The target was a GAF domain-containing protein from Gammaproteobacteria, and the binder was a 78-residue minibinder.

Target sequence: MPFKQLANHQQDLTAELNAIAQQFGLHSLLIMESTPETMIVFAANQQPIYNAGDAGPKSVQPGCHELYCERVVDTQSPLLVADAAADEEWRGNEDLVKFGLGVYYGLPIMHRGEAIGTVCALNDKAFDFAEGEPSAIERLNQLKLRIEQLL
Starting binder sequence: DINFGRYGMEYNALQKVERMIENGEEIDIEFFLRFLKNLLEYLEYEEKYEVKDEDELEAVRYLIKETKKLIKILEKMQ

Predicted starting complex, target first:
């Protein structure tokens, strides 16, 4: 179980998520674990919605809309959603509909050629993930690589 | 007893915010106010256009009241 290897690092990884969120003014920074039917929050910055251990059903479960992080795992590729409200594919997403979280950037956590989870950011306001030195994309990539080295 | 049904995520978020305030956690007041005001707009839209039965109406009205209460609390903390 690859995420068992990260358990001893959860506190340090949470501190990194808080630092990234504070640096960029981002709503949510998450490390997510993927299982066949759920996405599970492994770690989250300080915020009103997500707690470590929370689980969200994947779209394979009846009545469940595709999750942003579900797409990242399934494609094994980064996902940028600049404005989910303007995208027919995403505008039914519950994070957008209920909380206004229509801005997303996520990266897959890879282990032995498979995506086992994600490092991601969500925001309620427009945000340029590529702007700055380091950019939020660069910081998220650094975190992804750090996590992969701990596996 | 209120059946929150499909509004469970909203209830859980409001409970979390209330617990963080009660526990004296250091929070970003402007960020949490933005979150609560955004949620209030959604809940008021739901009350007006989307609730389908008395259980949902009761849940949404409770959540609107709690959201407004927390906004007032945080505004006084600024």
């Amino acid at each position: 179980m690859p995420f068992k290897q990260l358990a001893n690092h959860q506190q340090d990884l949470t501190a990194e998520l808080n630092a990234i969120a504070q640096q960029f003014g981002l709503h949510s920074l998450l490390i997510m674990e993927s299982t066949p039917e759920t996405m599970i929050v492994f770690a989250a910055n300080q915020q009103p919605i997500y707690n470590a251990g929370d689980a969200g059903p994947k779209s394979v479960q009846p009545g469940c809309h595709e999750l942003y992080c579900e797409r990242v795992v399934d494609t094994q590729s980064p996902l940028l959603v600049a404005d989910a409200a303007a995208d027919e594919e995403w505008r039914g997403n519950e994070d957008l509909v209920k909380f206004g979280l229509g801005v997303y950037y996520g990266l897959p956590i890879m282990h032995r050629g498979e995506a086992i989870g994600t490092v991601c950011a969500l925001n309620d306001k427009a945000f340029d993930f590529a702007e700055g030195e380091p950019s939020a994309i660069e910081r998220l990539n650094q975190l992804k690589l750090r996590i992969e080295q701990l596996l | 007893d209120i059946n929150f049904g499909r509004y469970g995520m909203e209830y859980n978020a409001l409970q979390k915010v209330e617990r963080m305030i009660e526990n004296g956690e250091e929070i970003d007041i402007e960020f949490f106010l933005r979150f609560l005001k955004n949620l209030l707009e959604y809940l008021e839209y739901e009350e007006k256009y989307e609730v389908k039965d008395e259980d949902e109406l009761e849940a949404v009205r409770y959540l609107i009241k709690e959201t407004k209460k927390l906004i007032k609390i945080l505004e006084k903390m600024q």

Every structure and every verdict on binding below came from computation; none was measured in an experiment.

The first variant carried alanine in place of Phe31, and its predicted affinity came out flat: about the same as the template, which stayed as it was. Residue 31 sits on the binder's second helix. In the template, its phenylalanine ring lay against the target's His27, on a strand, and Pro48, in a loop. Alanine reached neither with any consistency, and the binder's Leu39 also lost its contact with the target's Phe99. Since removing the ring cost so little in the prediction, the ring had probably been contributing little.

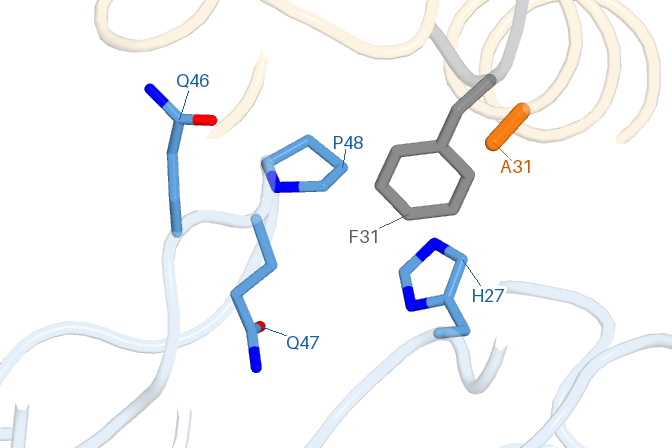
Alanine in place of the binder's Phe31, with the old side chain in gray, the new one in orange and the target's His27, Gln46, Gln47 and Pro48 in blue. Throughout, dashed lines are the polar contacts of just the one model drawn; the text goes by what most predictions agree on, which may be fewer bonds.

The next variant put tyrosine in place of Phe31. Applied to this binder, the substitution was predicted to be neutral for binding, so the template again stayed unchanged. Tyrosine kept the ring's contacts with the target's His27 and Pro48, and its hydroxyl gave it the means to form hydrogen bonds, which the model placed to both the side chain and the backbone of His27. Those extra bonds brought no predicted gain, and the contacts alone don't say why.

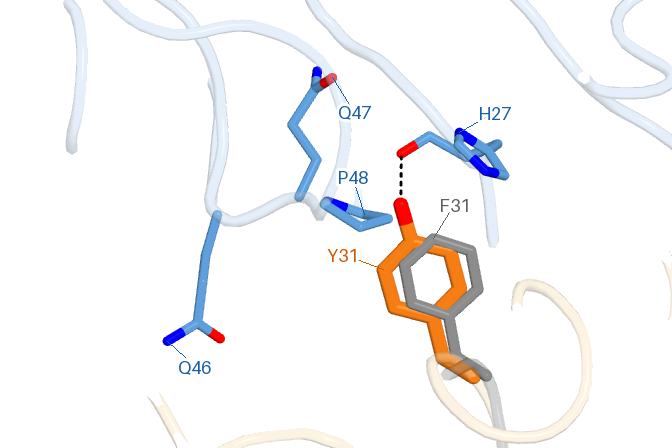
Tyrosine in place of the binder's Phe31, shown with the target's His27, Gln46, Gln47 and Pro48.

At the same position, glutamine was then tried in place of Phe31. This variant behaved, by prediction, as an improved binder, and it became the new template. Glutamine still touched the target's His27 but gave up Pro48. Elsewhere, the side chain of the binder's Asn38 gained a hydrogen bond to the backbone of the target's Lys98, while Leu39 lost its contact with Phe99. Glutamine itself made fewer contacts than phenylalanine had, so the gain may owe something to the new bond from Asn38.

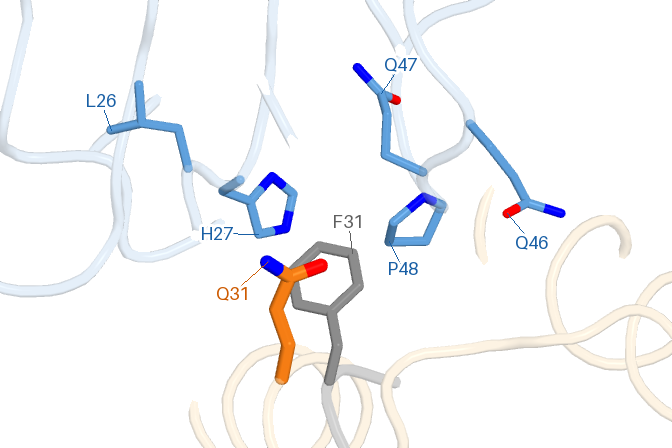
Glutamine in place of the binder's Phe31, shown with the target's Leu26, His27, Gln46, Gln47 and Pro48.

Attention moved to residue 38, two turns further along the same helix, where arginine took the place of Asn38. Relative to the template, this substitution was predicted likely to be beneficial for binding, and it was carried forward alongside Gln31. The asparagine had made a single hydrogen bond, to the backbone of the target's Lys98. Arginine exchanged it for one to the backbone of Leu96 and also lay against Phe99 and Gly100, while the binder's Leu39 regained its contact with Phe99. A longer side chain that could still hydrogen-bond plausibly explains the improvement.

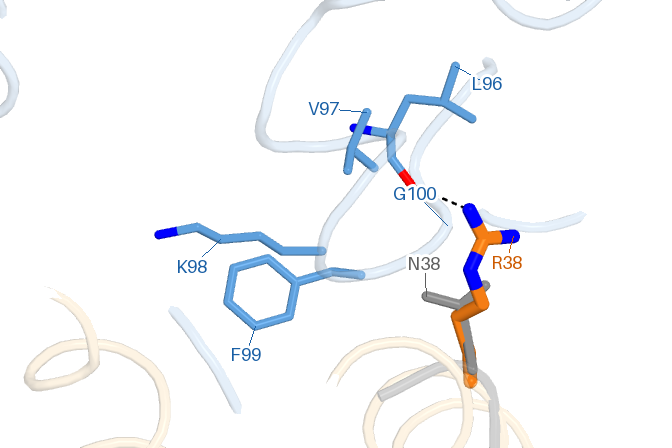
Arginine in place of the binder's Asn38, shown with the target's Leu96, Val97, Lys98, Phe99 and Gly100.

On the third helix, lysine was placed where Ile73 had been. With this substitution present, the binder's hold on the target was predicted to stay about the same, and the template did not change. Neither isoleucine nor lysine had a steady contact with the target. Exchanging a nonpolar side chain for a charged one there probably mattered little because the position lay outside the interface.

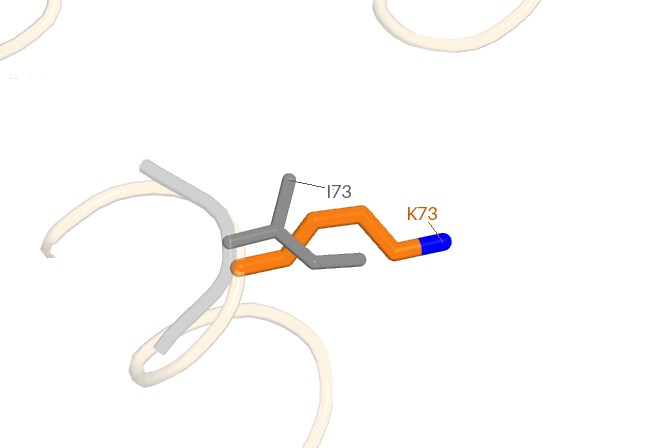
Lysine in place of the binder's Ile73, with no target residue close enough to be drawn.

Serine then replaced Lys16, on the first helix. The substitution was predicted to be neutral with respect to affinity, and the template kept its lysine. That lysine touched the target's Pro48 and Asn51, hydrogen-bonded to the side chain of Asn51, and made further hydrogen bonds to the backbone of Gln47 and Tyr50. Serine, much shorter, lost the backbone bonds but kept the contact with Pro48 and the hydrogen bond to Asn51. Those two surviving interactions may have been enough to preserve the predicted binding.

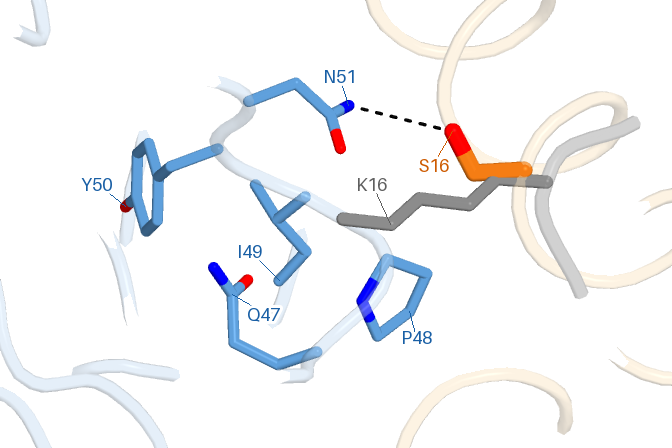
Serine in place of the binder's Lys16, shown with the target's Gln47, Pro48, Ile49, Tyr50 and Asn51.

Leucine was tried next in place of Lys16, and its predicted affinity fell far below the template's, so the lysine stayed. Leucine kept the contact with the target's Pro48 but none of the hydrogen bonds. Its side chain is nonpolar and cannot form them, which probably accounts for the large predicted loss; serine, which held on to the bond with Asn51, had been predicted to do no harm.

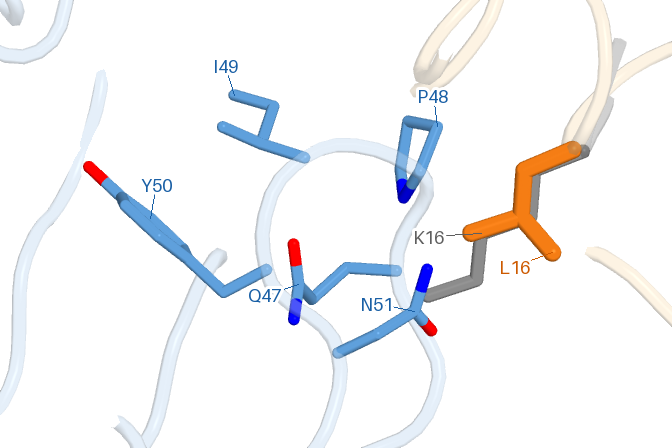
Leucine in place of the binder's Lys16, shown with the target's Gln47, Pro48, Ile49, Tyr50 and Asn51.

The following variant had tyrosine in place of Phe35, on the second helix. Applied to this binder, the substitution was predicted to be strongly detrimental to binding, and it was not kept. Phenylalanine had rested against the target's Pro48, Ile49 and Phe99, a largely nonpolar group. For tyrosine, the model could not settle on a reliable placement, so there are no new contacts to compare. The added hydroxyl may have suited those nonpolar surroundings poorly, but that remains a guess.

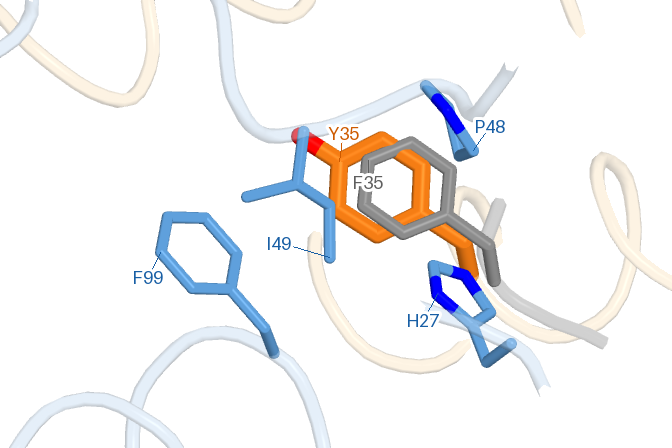
Tyrosine in place of the binder's Phe35, shown with the target's His27, Pro48, Ile49 and Phe99.

At residue 38, leucine was put in place of Arg38. This variant behaved, by prediction, as a badly compromised binder, and the template retained its arginine. Leucine lost the hydrogen bond to the backbone of the target's Leu96 and had only marginal contact with Phe99 and Gly100. Being shorter and nonpolar, it could replace neither the reach nor the hydrogen bonding of arginine, which likely explains the drop.

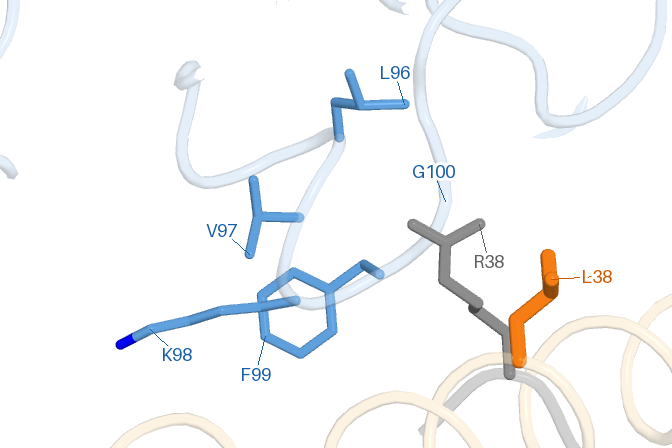
Leucine in place of the binder's Arg38, shown with the target's Leu96, Val97, Lys98, Phe99 and Gly100.

One turn earlier on the helix, methionine replaced Arg34. Relative to the template, the substitution was predicted likely to be highly detrimental to binding, and it was set aside. Arginine had formed a salt bridge with the target's Asp124 while lying against Lys125, whose like charge was close by. Methionine kept only the contact with Lys125. The binder's Arg38 also lost its hydrogen bond to Leu96 and its contact with Phe99, and Leu39 lost Phe99 too, although the backbone of Arg6 gained a hydrogen bond to Lys98. An uncharged side chain cannot make a salt bridge, and that loss probably weighed heavily.

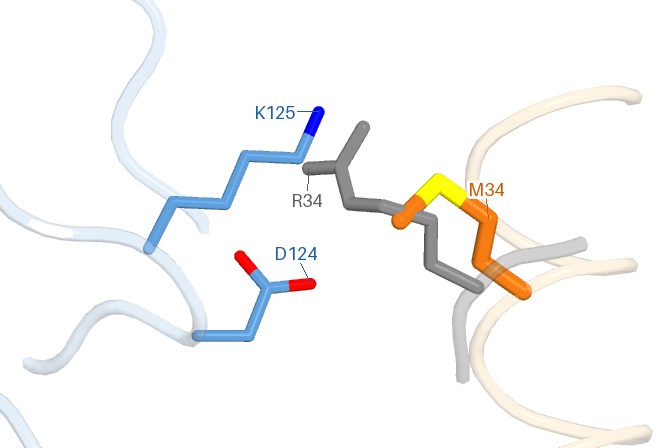
Methionine in place of the binder's Arg34, shown with the target's Asp124 and Lys125.

Methionine was also tried in place of Val17, on the first helix. With it present, the binder's hold on the target was predicted to loosen, so valine stayed. Both side chains touched the target's Pro48. Around them, however, the binder's Met9 lost Phe99, Lys16 lost its contact with Asn51 and Met20 lost Gln46, while Phe35 picked up His27, Leu101 and Asp124. The longer methionine may have disturbed its neighbors' fit, since its own contact had not changed.

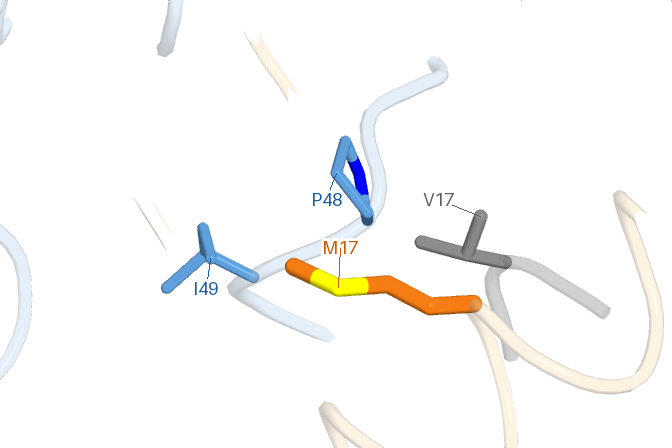
Methionine in place of the binder's Val17, shown with the target's Pro48 and Ile49.

Tryptophan was the next replacement for Phe35. The substitution was predicted to reduce affinity for the target, and the template kept phenylalanine. Tryptophan touched the same three target residues, Pro48, Ile49 and Phe99, and Met9 gained Ile49. Yet Lys16 lost its hydrogen bond to the backbone of Tyr50, the backbone of Glu26 lost its bond to Gln46, and Phe32 lost Gln47. The larger ring system may have been accommodated at the expense of these surrounding contacts.

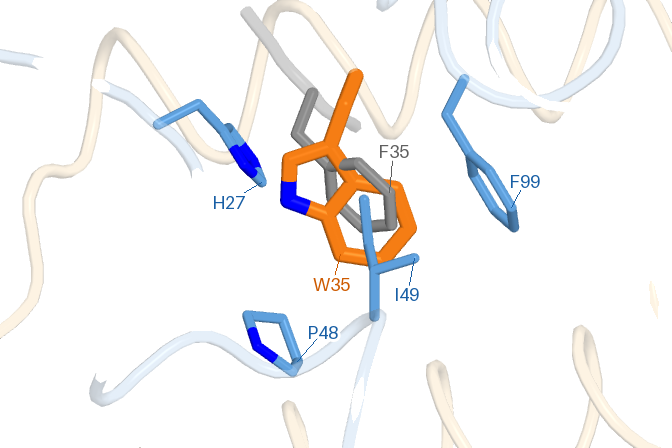
Tryptophan in place of the binder's Phe35, shown with the target's His27, Pro48, Ile49 and Phe99.

Isoleucine was then placed at the same position, again in place of Phe35. Its predicted affinity was flat, about equal to the template's, and it was not carried forward. Isoleucine kept the target's Ile49 and Phe99, gave up Pro48, and reached His27 and Asp124; the binder's Ala13 also gained Ile49. This suggests that a nonpolar side chain of moderate size could serve here even without an aromatic ring.

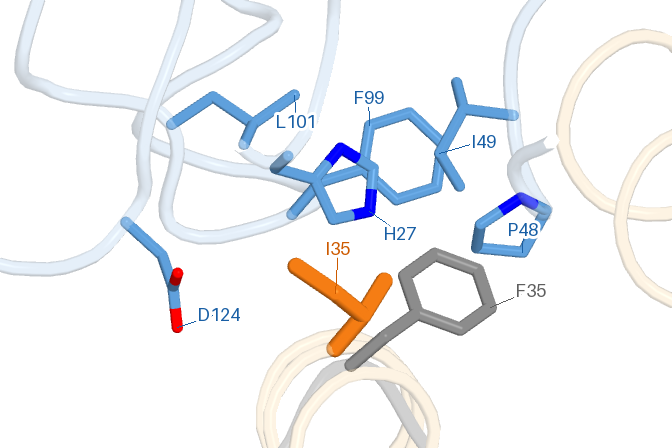
Isoleucine in place of the binder's Phe35, shown with the target's His27, Pro48, Ile49, Phe99, Leu101 and Asp124.

Back on the first helix, tryptophan took the place of Lys16. Applied to this binder, it was predicted to be detrimental to binding, and lysine remained. Tryptophan lay against the target's Gln46, Gln47 and Pro48 but made none of lysine's hydrogen bonds. Two other bonds to Gln46 also vanished, one from Glu25 and one from the backbone of Glu26, and Phe32 lost Gln47. The broader nonpolar contact apparently did not compensate for the lost polar ones.

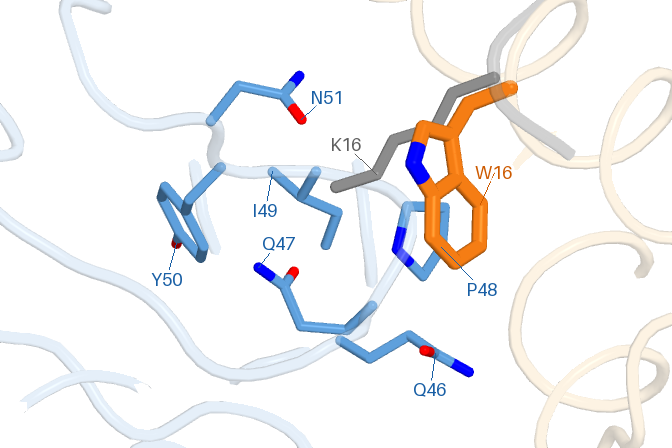
Tryptophan in place of the binder's Lys16, shown with the target's Gln46, Gln47, Pro48, Ile49, Tyr50 and Asn51.

At residue 31, leucine was substituted for Gln31. This variant behaved, by prediction, as an improved binder, and it became the template, now with Leu31 and Arg38. Leucine touched the target's His27, just as glutamine had. The backbone of Arg6 gained a hydrogen bond to Lys98, while Glu25 lost its bond to Gln46. With one bond gained and another lost, the contacts don't clearly explain the improvement.

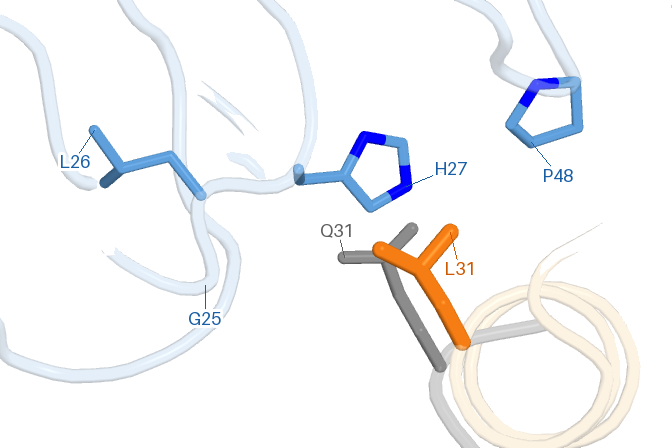
Leucine in place of the binder's Gln31, shown with the target's Gly25, Leu26, His27 and Pro48.

Tryptophan was next tried in place of Glu10, on the first helix. Relative to the template, it was predicted likely to be severely detrimental to binding, and glutamate was kept. Glutamate had touched the target's Lys98 and formed a salt bridge with it. Tryptophan touched Lys98 and Phe99 but had no charge to offer. The backbone bond from Arg6 to Lys98 was also lost, as were the contacts of Phe35 and Leu39 with Phe99, although Glu25 regained Gln46. Losing the charge pairing was probably a major part of the cost.

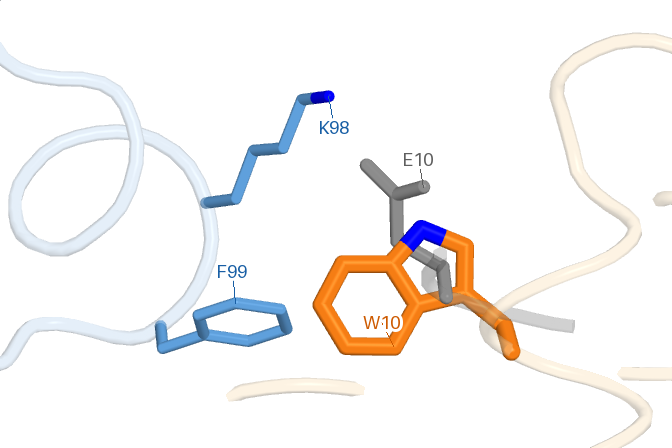
Tryptophan in place of the binder's Glu10, shown with the target's Lys98 and Phe99.

Finally, arginine was put in place of Lys16. With it present, the binder's hold on the target was predicted to loosen, and the template stayed as it was. Arginine preserved the positive charge but touched only the target's Asn51, losing Pro48 and every hydrogen bond lysine had made; Met20 also lost Gln46. Charge alone evidently did not reproduce lysine's role in the model.

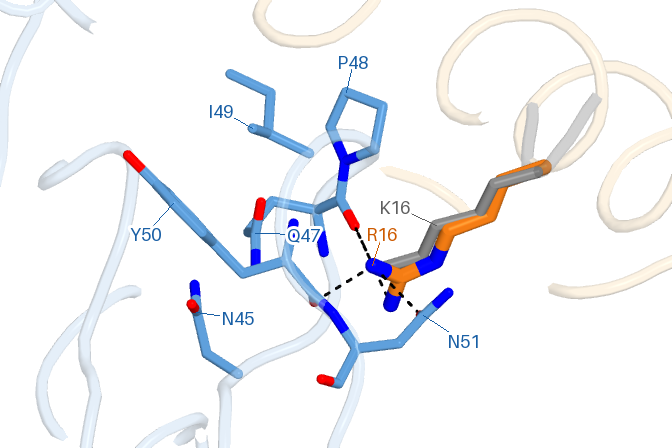
Arginine in place of the binder's Lys16, shown with the target's Asn45, Gln47, Pro48, Ile49, Tyr50 and Asn51.

The best design overall was therefore the one with leucine in place of Phe31 and arginine in place of Asn38. It was predicted to bind far better than the starting design.

Final binder sequence: DINFGRYGMEYNALQKVERMIENGEEIDIELFLRFLKRLLEYLEYEEKYEVKDEDELEAVRYLIKETKKLIKILEKMQ

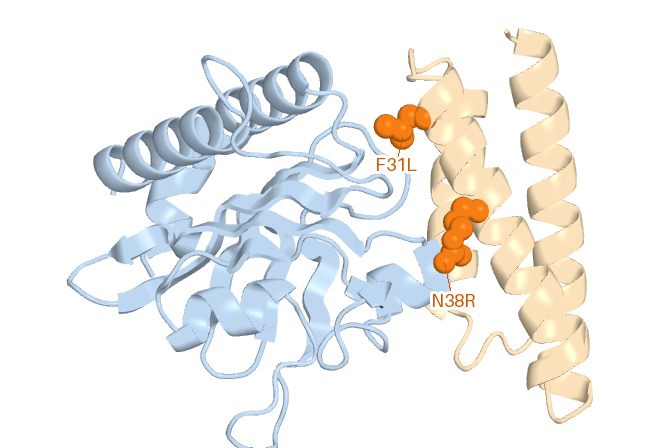
The whole final complex, with the target in pale blue, the binder in pale orange and the side chains that differ from the start as orange spheres.

Taken together, the predictions favored a binder that matched both the charges and the nonpolar patches of this target. At position 10, they favored a negative side chain to pair with the target's Lys98, and at position 34 a positive one to pair with Asp124; the uncharged replacements tried there were predicted to cost a great deal. At position 38, they favored arginine, long enough to lie along Phe99 and Gly100 while hydrogen-bonding to the target's backbone, over asparagine and especially over leucine.

Position 16 called for a small or flexible polar side chain that kept its hydrogen bond to Asn51. Lysine and serine did so; leucine, tryptophan and arginine did not, and all three were predicted to be worse. Position 35, facing Ile49 and Phe99, favored phenylalanine or isoleucine, with tyrosine and tryptophan best avoided. At position 17, valine was preferred to the longer methionine.

Position 31, beside His27, was more tolerant: alanine and tyrosine matched phenylalanine, glutamine surpassed it, and leucine surpassed glutamine once Arg38 was in place. The reason for that order remains unclear. Position 73, away from the interface, offered little to gain in the one substitution tried. The binder's Met9, Phe32, Leu39 and Tyr42 also touched the target in the final model, but none was varied, so their importance remains untested even by prediction.